# Designing a minibinder against a Desulfobacterales DUF433 protein

The target is a DUF433 domain-containing protein from Desulfobacterales, and the sequence used may be a single domain of it.

Target sequence: MGIMDIKLNPINIEDYLEIQSNMMRLKGYRIGIEHIVKCYQEGFTAEQISQEFPGVSLMKIYVIIAYYLQNKKTVDKYINQQIFFAEQQMKQDDQKTPLPVVERLRTIRRQKEKVLNENTFFTG

The site includes a loop at Y29 to I31, helical H35 and C39, the stretch from E52 to G55, and a helix running through V101 to K112 with the residues leading into it. The binder is a helical miniprotein of 76 residues.

Starting binder: SYPPDYEKYIKALFKVYEEFLKDVEDLVKSGELPKEALEYLQSPEIIKKIIDMGLPVSKLMDFLIKEVEDFPRKNQ

In silico complex, binder last:
């Protein structure tokens, strides 16, 4: 009776990752991991990624990144399929010249992004 | 049900969406967009996409601008 009990919470991927209907999402969230992994691939820190998903902890972000790095080939295949599917959903006349109203909306966005970046959000 | 932290993400998304709708409303009032574009952006289809896409908050504006860009062609 002299052994000190050190009790550590295990990290099990099933507590962080849910696979349902061929989608890989944060457990209990409608947030696909492809967005987290893509930000990481683009050079964002886990802290910057957490700011894009308010309320999602750094712990969850780091666990998903670690899982990606351990399972890179499989997750890359999944992400590539998700990007291809999303591009098909959004591909609608990429050949057209941007409308003036779109340019005005982008100008308004840039002004608002300056305010938001000072307070809460980063742009990618 | 969803965790409280997921509610924070959803609230952040819809704050951006509501601010965007105000900008679109101003463009409708100026005659730069038809009112049907504003109605389309408030449709259940768009609301469902915002929730289901799981976008980084900073990318939501790109999606919404694209939907406005594509709206005239969908209704021609």
């Amino acid at each position: 009776m002299g052994i000190m009990d050190i009790k550590l919470n295990p990290i099990n991927i099933e507590d962080y990752l849910e696979i349902q209907s061929n989608m890989m999402r944060l457990k209990g969230y409608r947030i696909g991991i492809e967005h987290i992994v893509k930000c990481y691939q683009e050079g964002f820190t886990a802290e910057q990624i957490s700011q894009e998903f308010p309320g999602v902890s750094l712990m969850k972000i780091y666990v998903i990144i670690a899982y990606y790095l351990q399972n890179k080939k499989t997750v890359d295949k999944y992400i590539n399929q998700q990007i291809f599917f999303a591009e098909q959903q959004m591909k609608q006349d990429d050949q057209k010249t941007p409308l003036p109203v779109v340019e005005r909306l982008r100008t308004i966005r840039r002004q608002k992004e300056k305010v938001l970046n000072e307070n809460t959000f980063f742009t990618g | 049900s969803y965790p409280p932290d997921y509610e924070k993400y959803i609230k952040a998304l819809f704050k951006v969406y509501e601010e965007f709708l105000k900008d679109v409303e101003d463009l409708v009032k100026s005659g730069e967009l038809p009112k049907e574009a504003l109605e389309y952006l408030q449709s259940p289809e768009i609301i469902k996409k915002i929730i289901d896409m799981g976008l980084p908050v900073s990318k939501l504006m790109d999606f919404l601008i694209k939907e406005v860009e594509d709206f005239p062609r969908k209704n021609q």

All structures, and all judgments of whether a swap strengthens, weakens or maintains binding, come from computation rather than measurement. Swaps always refer to binder residues. Each candidate is built on and compared with the current lead, initially the starting binder.

## The central loop and helix 4

The first candidate is P56L+V57H+K66F. P56, in the loop before helix 4, rests on target H35, E52 and F53. V57 hydrogen-bonds through its backbone to target E52 and packs against target E52 and P54, while K66 only grazes target M90 and D94. Computed binding drops sharply, and no reliable pose emerges. Larger side chains at 56 and 57 may disrupt a close backbone fit, though the three swaps cannot be separated.

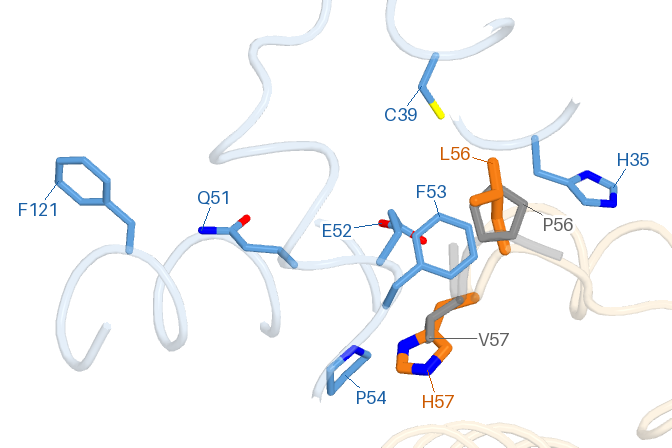
P56L and V57H near target H35, E52, F53 and P54, with old side chains gray, new ones orange and target residues blue. Each close-up shows one of several predicted models, with close polar atoms joined by dashes; a bond that most other predictions lack is treated as absent in the text.

Y2S+D62Y changes Y2, which has no persistent target contact, and D62, which forms a salt bridge with target R109. Predicted binding is about the same, so the current lead stays. Neither new residue engages the target steadily, and binder L27 loses its packing on target R104. The bridge to R109 appears dispensable here.

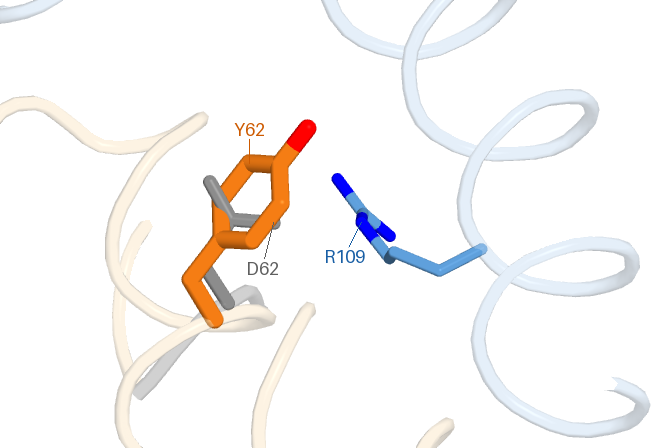
D62Y beside target R109.

In L33E+D52S+K74A, the old L33 packs on target V101, D52 pairs with target R30, and K74 has no regular partner. The candidate underperforms badly in silico and cannot be placed with confidence. Putting a charge against valine and removing a salt bridge are both plausible costs.

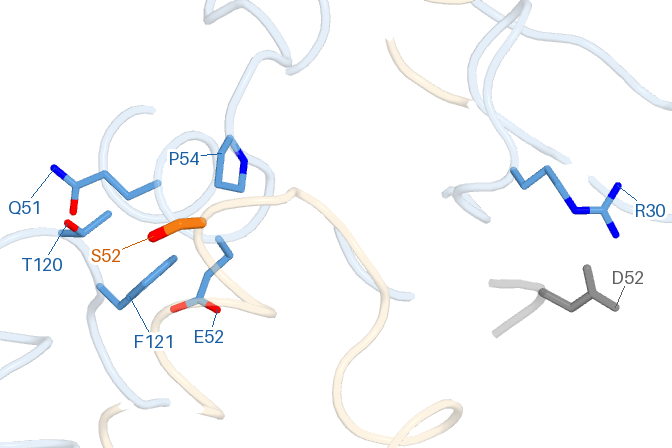
D52S, laid onto the earlier design's pose, near target R30, Q51, E52 and P54.

F63H+K74R alters two helix 4 residues that make no lasting contact with the target. The prediction is essentially unchanged, and the swaps are not kept. H63 and R74 also stay out of the interface, which probably explains the tolerance.

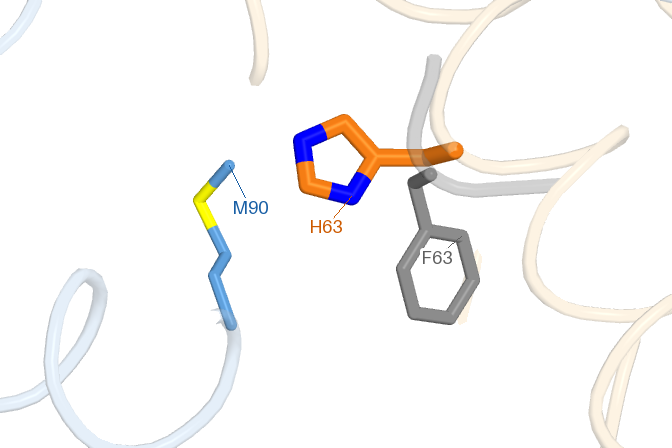
F63H near target M90.

## Helix 1 and the target's R30 loop

Next comes Y9M+K74A. Y9 packs against target I31 and F53 and shares a backbone hydrogen bond with target P54, whereas K74 has no steady contact. This candidate comes out far behind in the prediction, with no dependable pose. Y9M is the likelier cause, since flexible methionine may replace a broad aromatic ring poorly. K74A, however, is never tested alone.

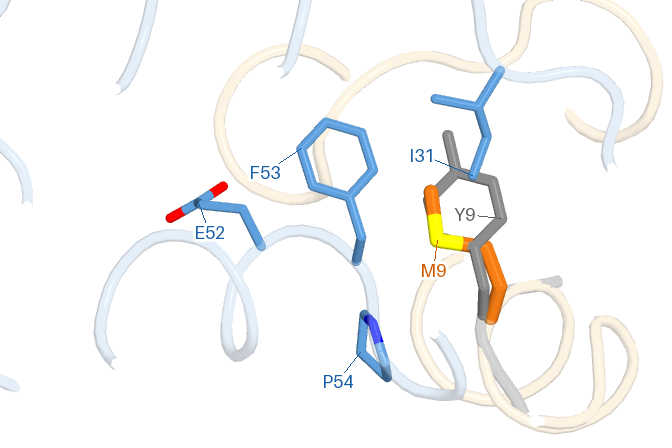
Y9M beside target I31, E52, F53 and P54.

L27H+D52E+D62S replaces a leucine lying on target R104 and L105, along with the aspartates paired with target R30 and R109. The combination is expected to hurt binding, and its placement is uncertain. Histidine may be too polar for the L105 surface, and the longer glutamate may meet R30 less well. D62S is a weaker suspect, given that the R109 bridge was lost earlier at no evident cost.

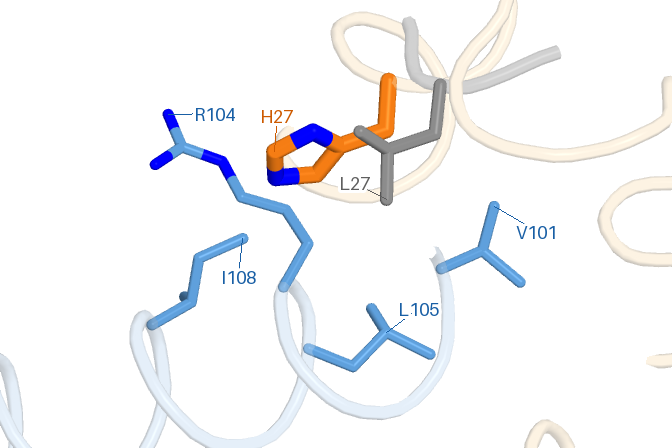
L27H among target V101, R104, L105 and I108.

D5E+Y6E+K8V reworks the beginning of helix 1, where D5 and K8 touch target G55 and Y6 lies against target Y29 and R30. It outperforms the starting binder in silico and becomes the current lead. E5 reaches target Y29 as well as G55, E6 keeps the Y29 contact and hydrogen-bonds to the R30 backbone, and V8 covers target P54 and G55. Binder I51 also gains packing on R30. A compact nonpolar valine plausibly suits the proline and glycine surface, but the gain belongs to the three swaps together.

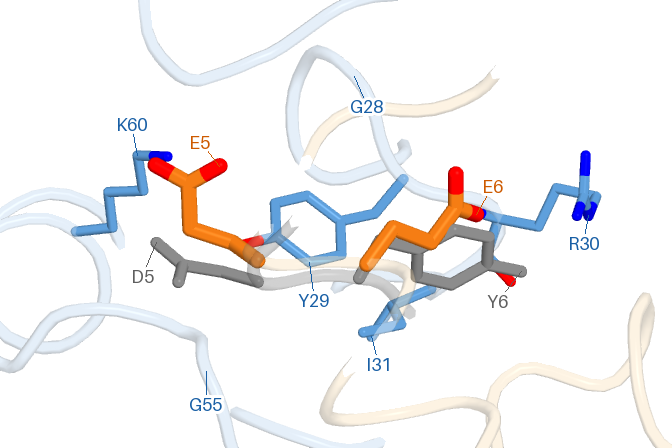
D5E and Y6E near target Y29, R30, I31 and G55.

## The binder's loops and their neighbors

With those swaps in place, G54E+E69H changes a loop glycine whose backbone hydrogen-bonds to that of target R30, and a glutamate resting on target V102. Computed binding goes down. E54 packs on target R30, I31 and H35 and hydrogen-bonds to H35 and the G32 backbone, but it loses the original backbone bond and sits near negatively charged target E34. H69 touches target T97, L99 and V102. Meanwhile binder I51 loses its contact with R30, and binder M53 and P56 lose theirs with H35. A side chain at 54 seems to displace the loop, though H69 may share the blame.

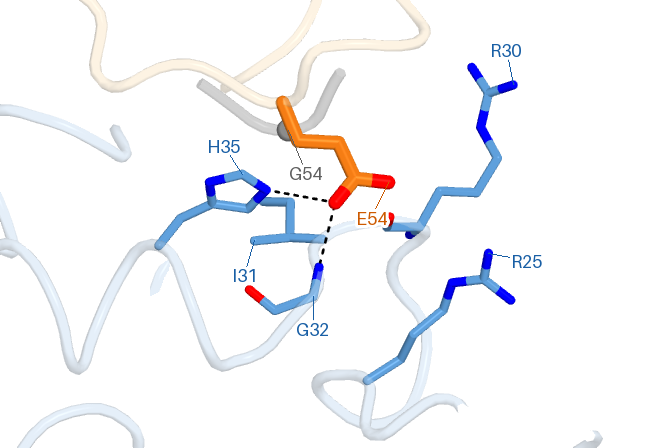
G54E beside target R30, I31, G32 and H35.

E32D+S58E involves E32, which now only brushes target V101 and R104, and S58, which hydrogen-bonds to target E52 through both backbone and side chain. The candidate falls far behind the current lead in the prediction and yields no trustworthy pose. S58E is the natural suspect, because it would put a negative charge where a hydroxyl served the target's carboxylate.

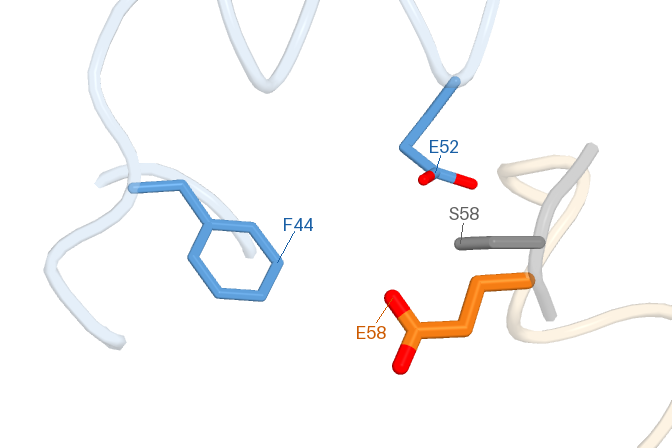
S58E near target F44 and E52.

## Facing the target's K96 to K112 stretch

D23N+R73H changes D23, which packs on target I108 and forms a salt bridge with K112, and R73, which sits near the like charge of target K96. Computed binding holds level, and the current lead is retained. N23 keeps the packing without the bridge, while H73 rests against K96. Either both changes are minor, or relief of repulsion offsets the lost charge pair.

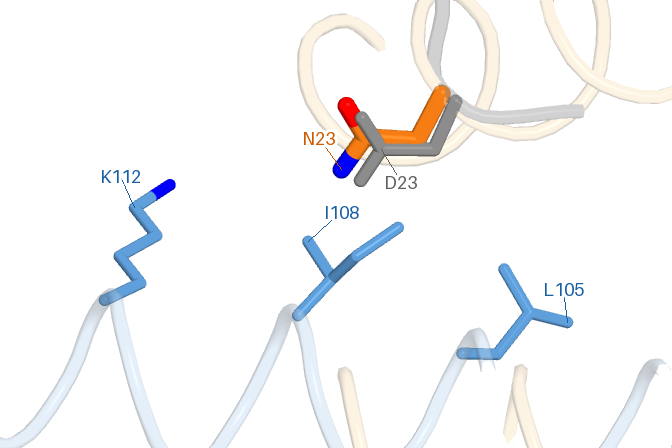
D23N near target L105, I108 and K112.

In P3S+Y17R+E69M, P3 scarcely reaches target G28, Y17 has no consistent contact, and E69 packs on target V102. The candidate comes out ahead in the prediction and takes over as the current lead, with all three swaps carried forward. S3 and R17 make no steady contacts, and M69 stays on V102. Methionine is a better chemical match for valine than glutamate is, so it may account for the gain, although indirect effects of the other swaps remain possible.

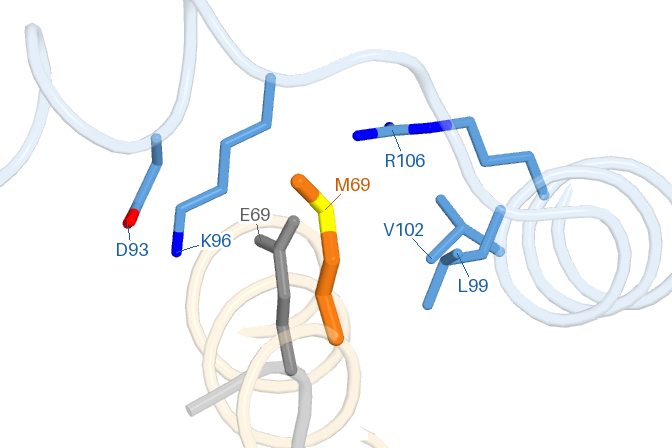
E69M among target D93, K96, L99, V102 and R106.

## The N-terminus, helix 1 and residues beyond

S1D+M53Q changes S1, which has no stable contact, and M53, whose backbone hydrogen-bonds to target H35. It underperforms in silico. Yet D1 gains a salt bridge and a backbone hydrogen bond to target R30, Q53 preserves the H35 bond, and binder E5 firms up its contact with target G55. The contacts do not explain the decline.

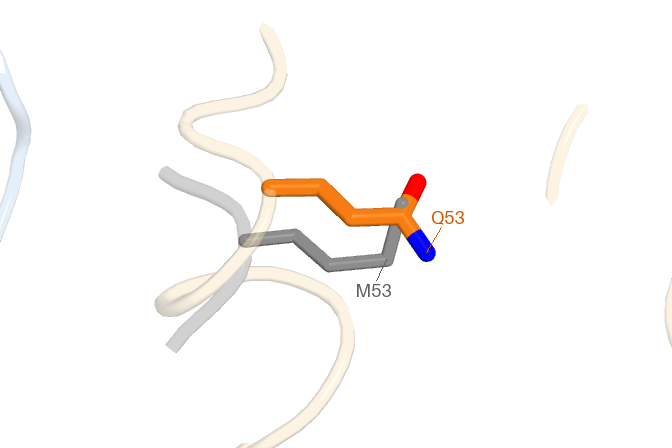
M53Q, with no target residue close enough to be drawn.

S1N+D23E alters the same free terminus and lengthens the aspartate paired with target K112. Predicted binding weakens. Neither new residue holds a target contact, and a salt bridge between binder D70 and target K96 also disappears. Since the candidate with N23 held level without the K112 bridge, that loss alone is an incomplete explanation. Glutamate may fit less well than the shorter side chains, or the terminal swap may contribute.

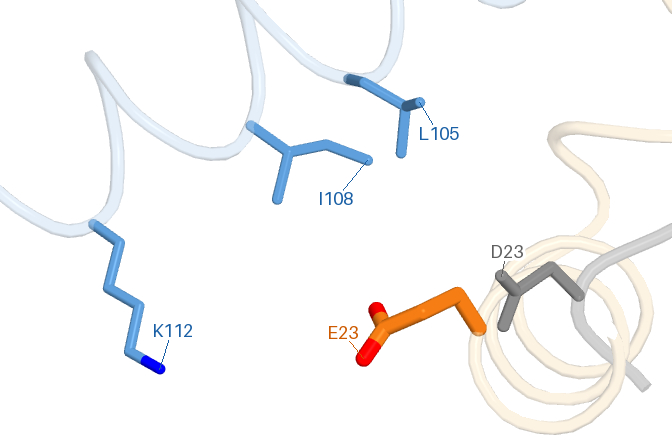
D23E beside target L105, I108 and K112.

E5K+V8F+D70S touches both ends of the binder. E5 lightly contacts target Y29, P54 and G55, and V8 packs on P54 and G55. D70 pairs with target K96 while lying near the like charge of target D93. These swaps are expected to hurt greatly, and no convincing pose is found. A rigid phenyl ring may be too bulky at 8, but the charge reversal and the removed bridge could also matter.

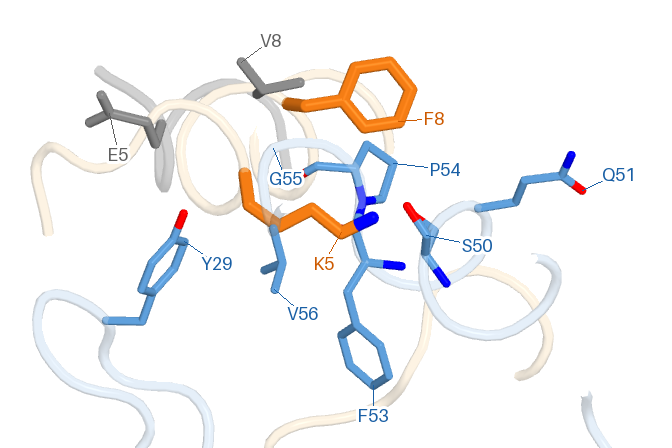
E5K and V8F, laid onto the earlier design's pose, near target Y29, F53, P54 and G55.

E19Q+L27H combines a swap at E19, which lacks a steady partner, with one at L27, which packs on target L105. Computed binding falls steeply, leaving the pose unresolved. Both candidates containing H27 have now lost ground, and here its companion swap is mild. This supports the inference that L105 favors a nonpolar neighbor.

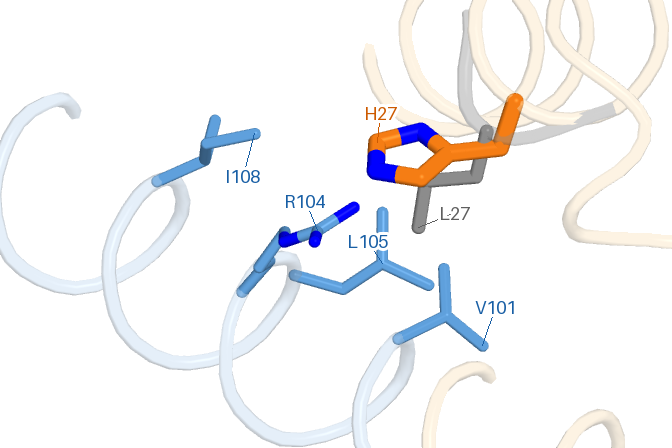
L27H near target V101, R104, L105 and I108.

## Contacts with target L105, E52 and H35

L27V+S58L shortens the residue on target L105 and replaces the serine hydrogen-bonded to target E52. The candidate underperforms by a wide margin in silico. V27 still packs on L105 and L58 keeps the backbone bond to E52, but the side-chain bond is gone. Together with the S58E candidate, this suggests that the small hydroxyl matters, although valine's shorter reach may add to the cost.

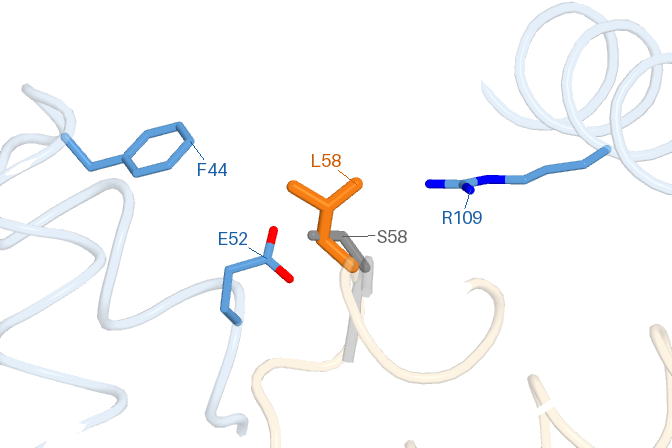
S58L near target F44, E52 and R109.

M53S+P72V changes M53, which bonds to target H35 through its backbone, and P72, a helix 4 proline with no sustained contact. Computed binding goes up, making this the current lead. S53 keeps the H35 bond, and V72 now packs on target L99. Binder K66 gains a salt bridge to target D93 and binder M69 packs on D93, while the bridge from binder D70 to target K96 is lost. Replacing proline may let helix 4 settle against the target, but neither swap is isolated.

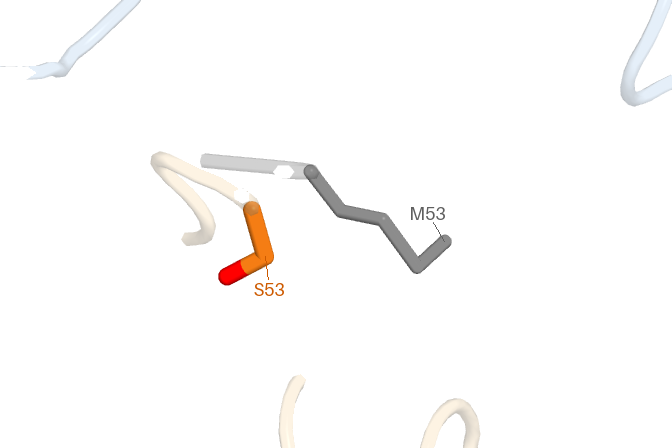
M53S, with no target residue near enough to be shown.

## The resulting complex

The best design overall carries D5E+Y6E+K8V, P3S+Y17R+E69M and M53S+P72V. It comes out far ahead of the starting binder in the prediction, with a confidently modelled interface.

Final binder: SYSPEEEVYIKALFKVREEFLKDVEDLVKSGELPKEALEYLQSPEIIKKIIDSGLPVSKLMDFLIKEVMDFVRKNQ

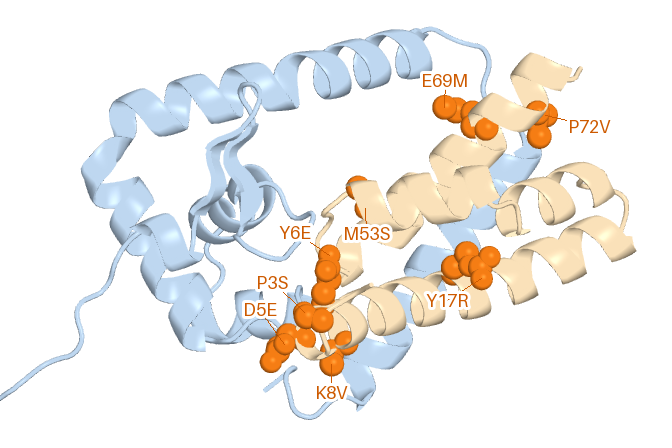
The whole final complex, with the target pale blue, the binder pale orange and side chains that differ from the start as orange spheres.

## What the target wants from a binder

These preferences are inferred from combined swaps. Around target E52 to G55, the predictions favor a close fit: binder P56 and V57, a small hydroxyl at 58, an aromatic residue at 9 and a compact nonpolar one at 8. Near target R30, they favor glycine at binder position 54, aspartate at 52 and glutamate at 6. Position 53 contacts target H35 through its backbone, and serine is sufficient there.

Along target L99, V101, V102 and L105, the predictions favor nonpolar binder side chains, notably L27, L33, M69 and V72. Binder F20, I65 and V68 also pack on L105, though none was varied. The salt bridges to target R109, K112 and K96 appear more negotiable.

The predictions argue against histidine at binder position 27, glutamate or leucine at 58, and added bulk in the central loop or a large ring at 8. They also caution against adding contacts for their own sake, since candidates that gained new polar bonds sometimes still came out behind.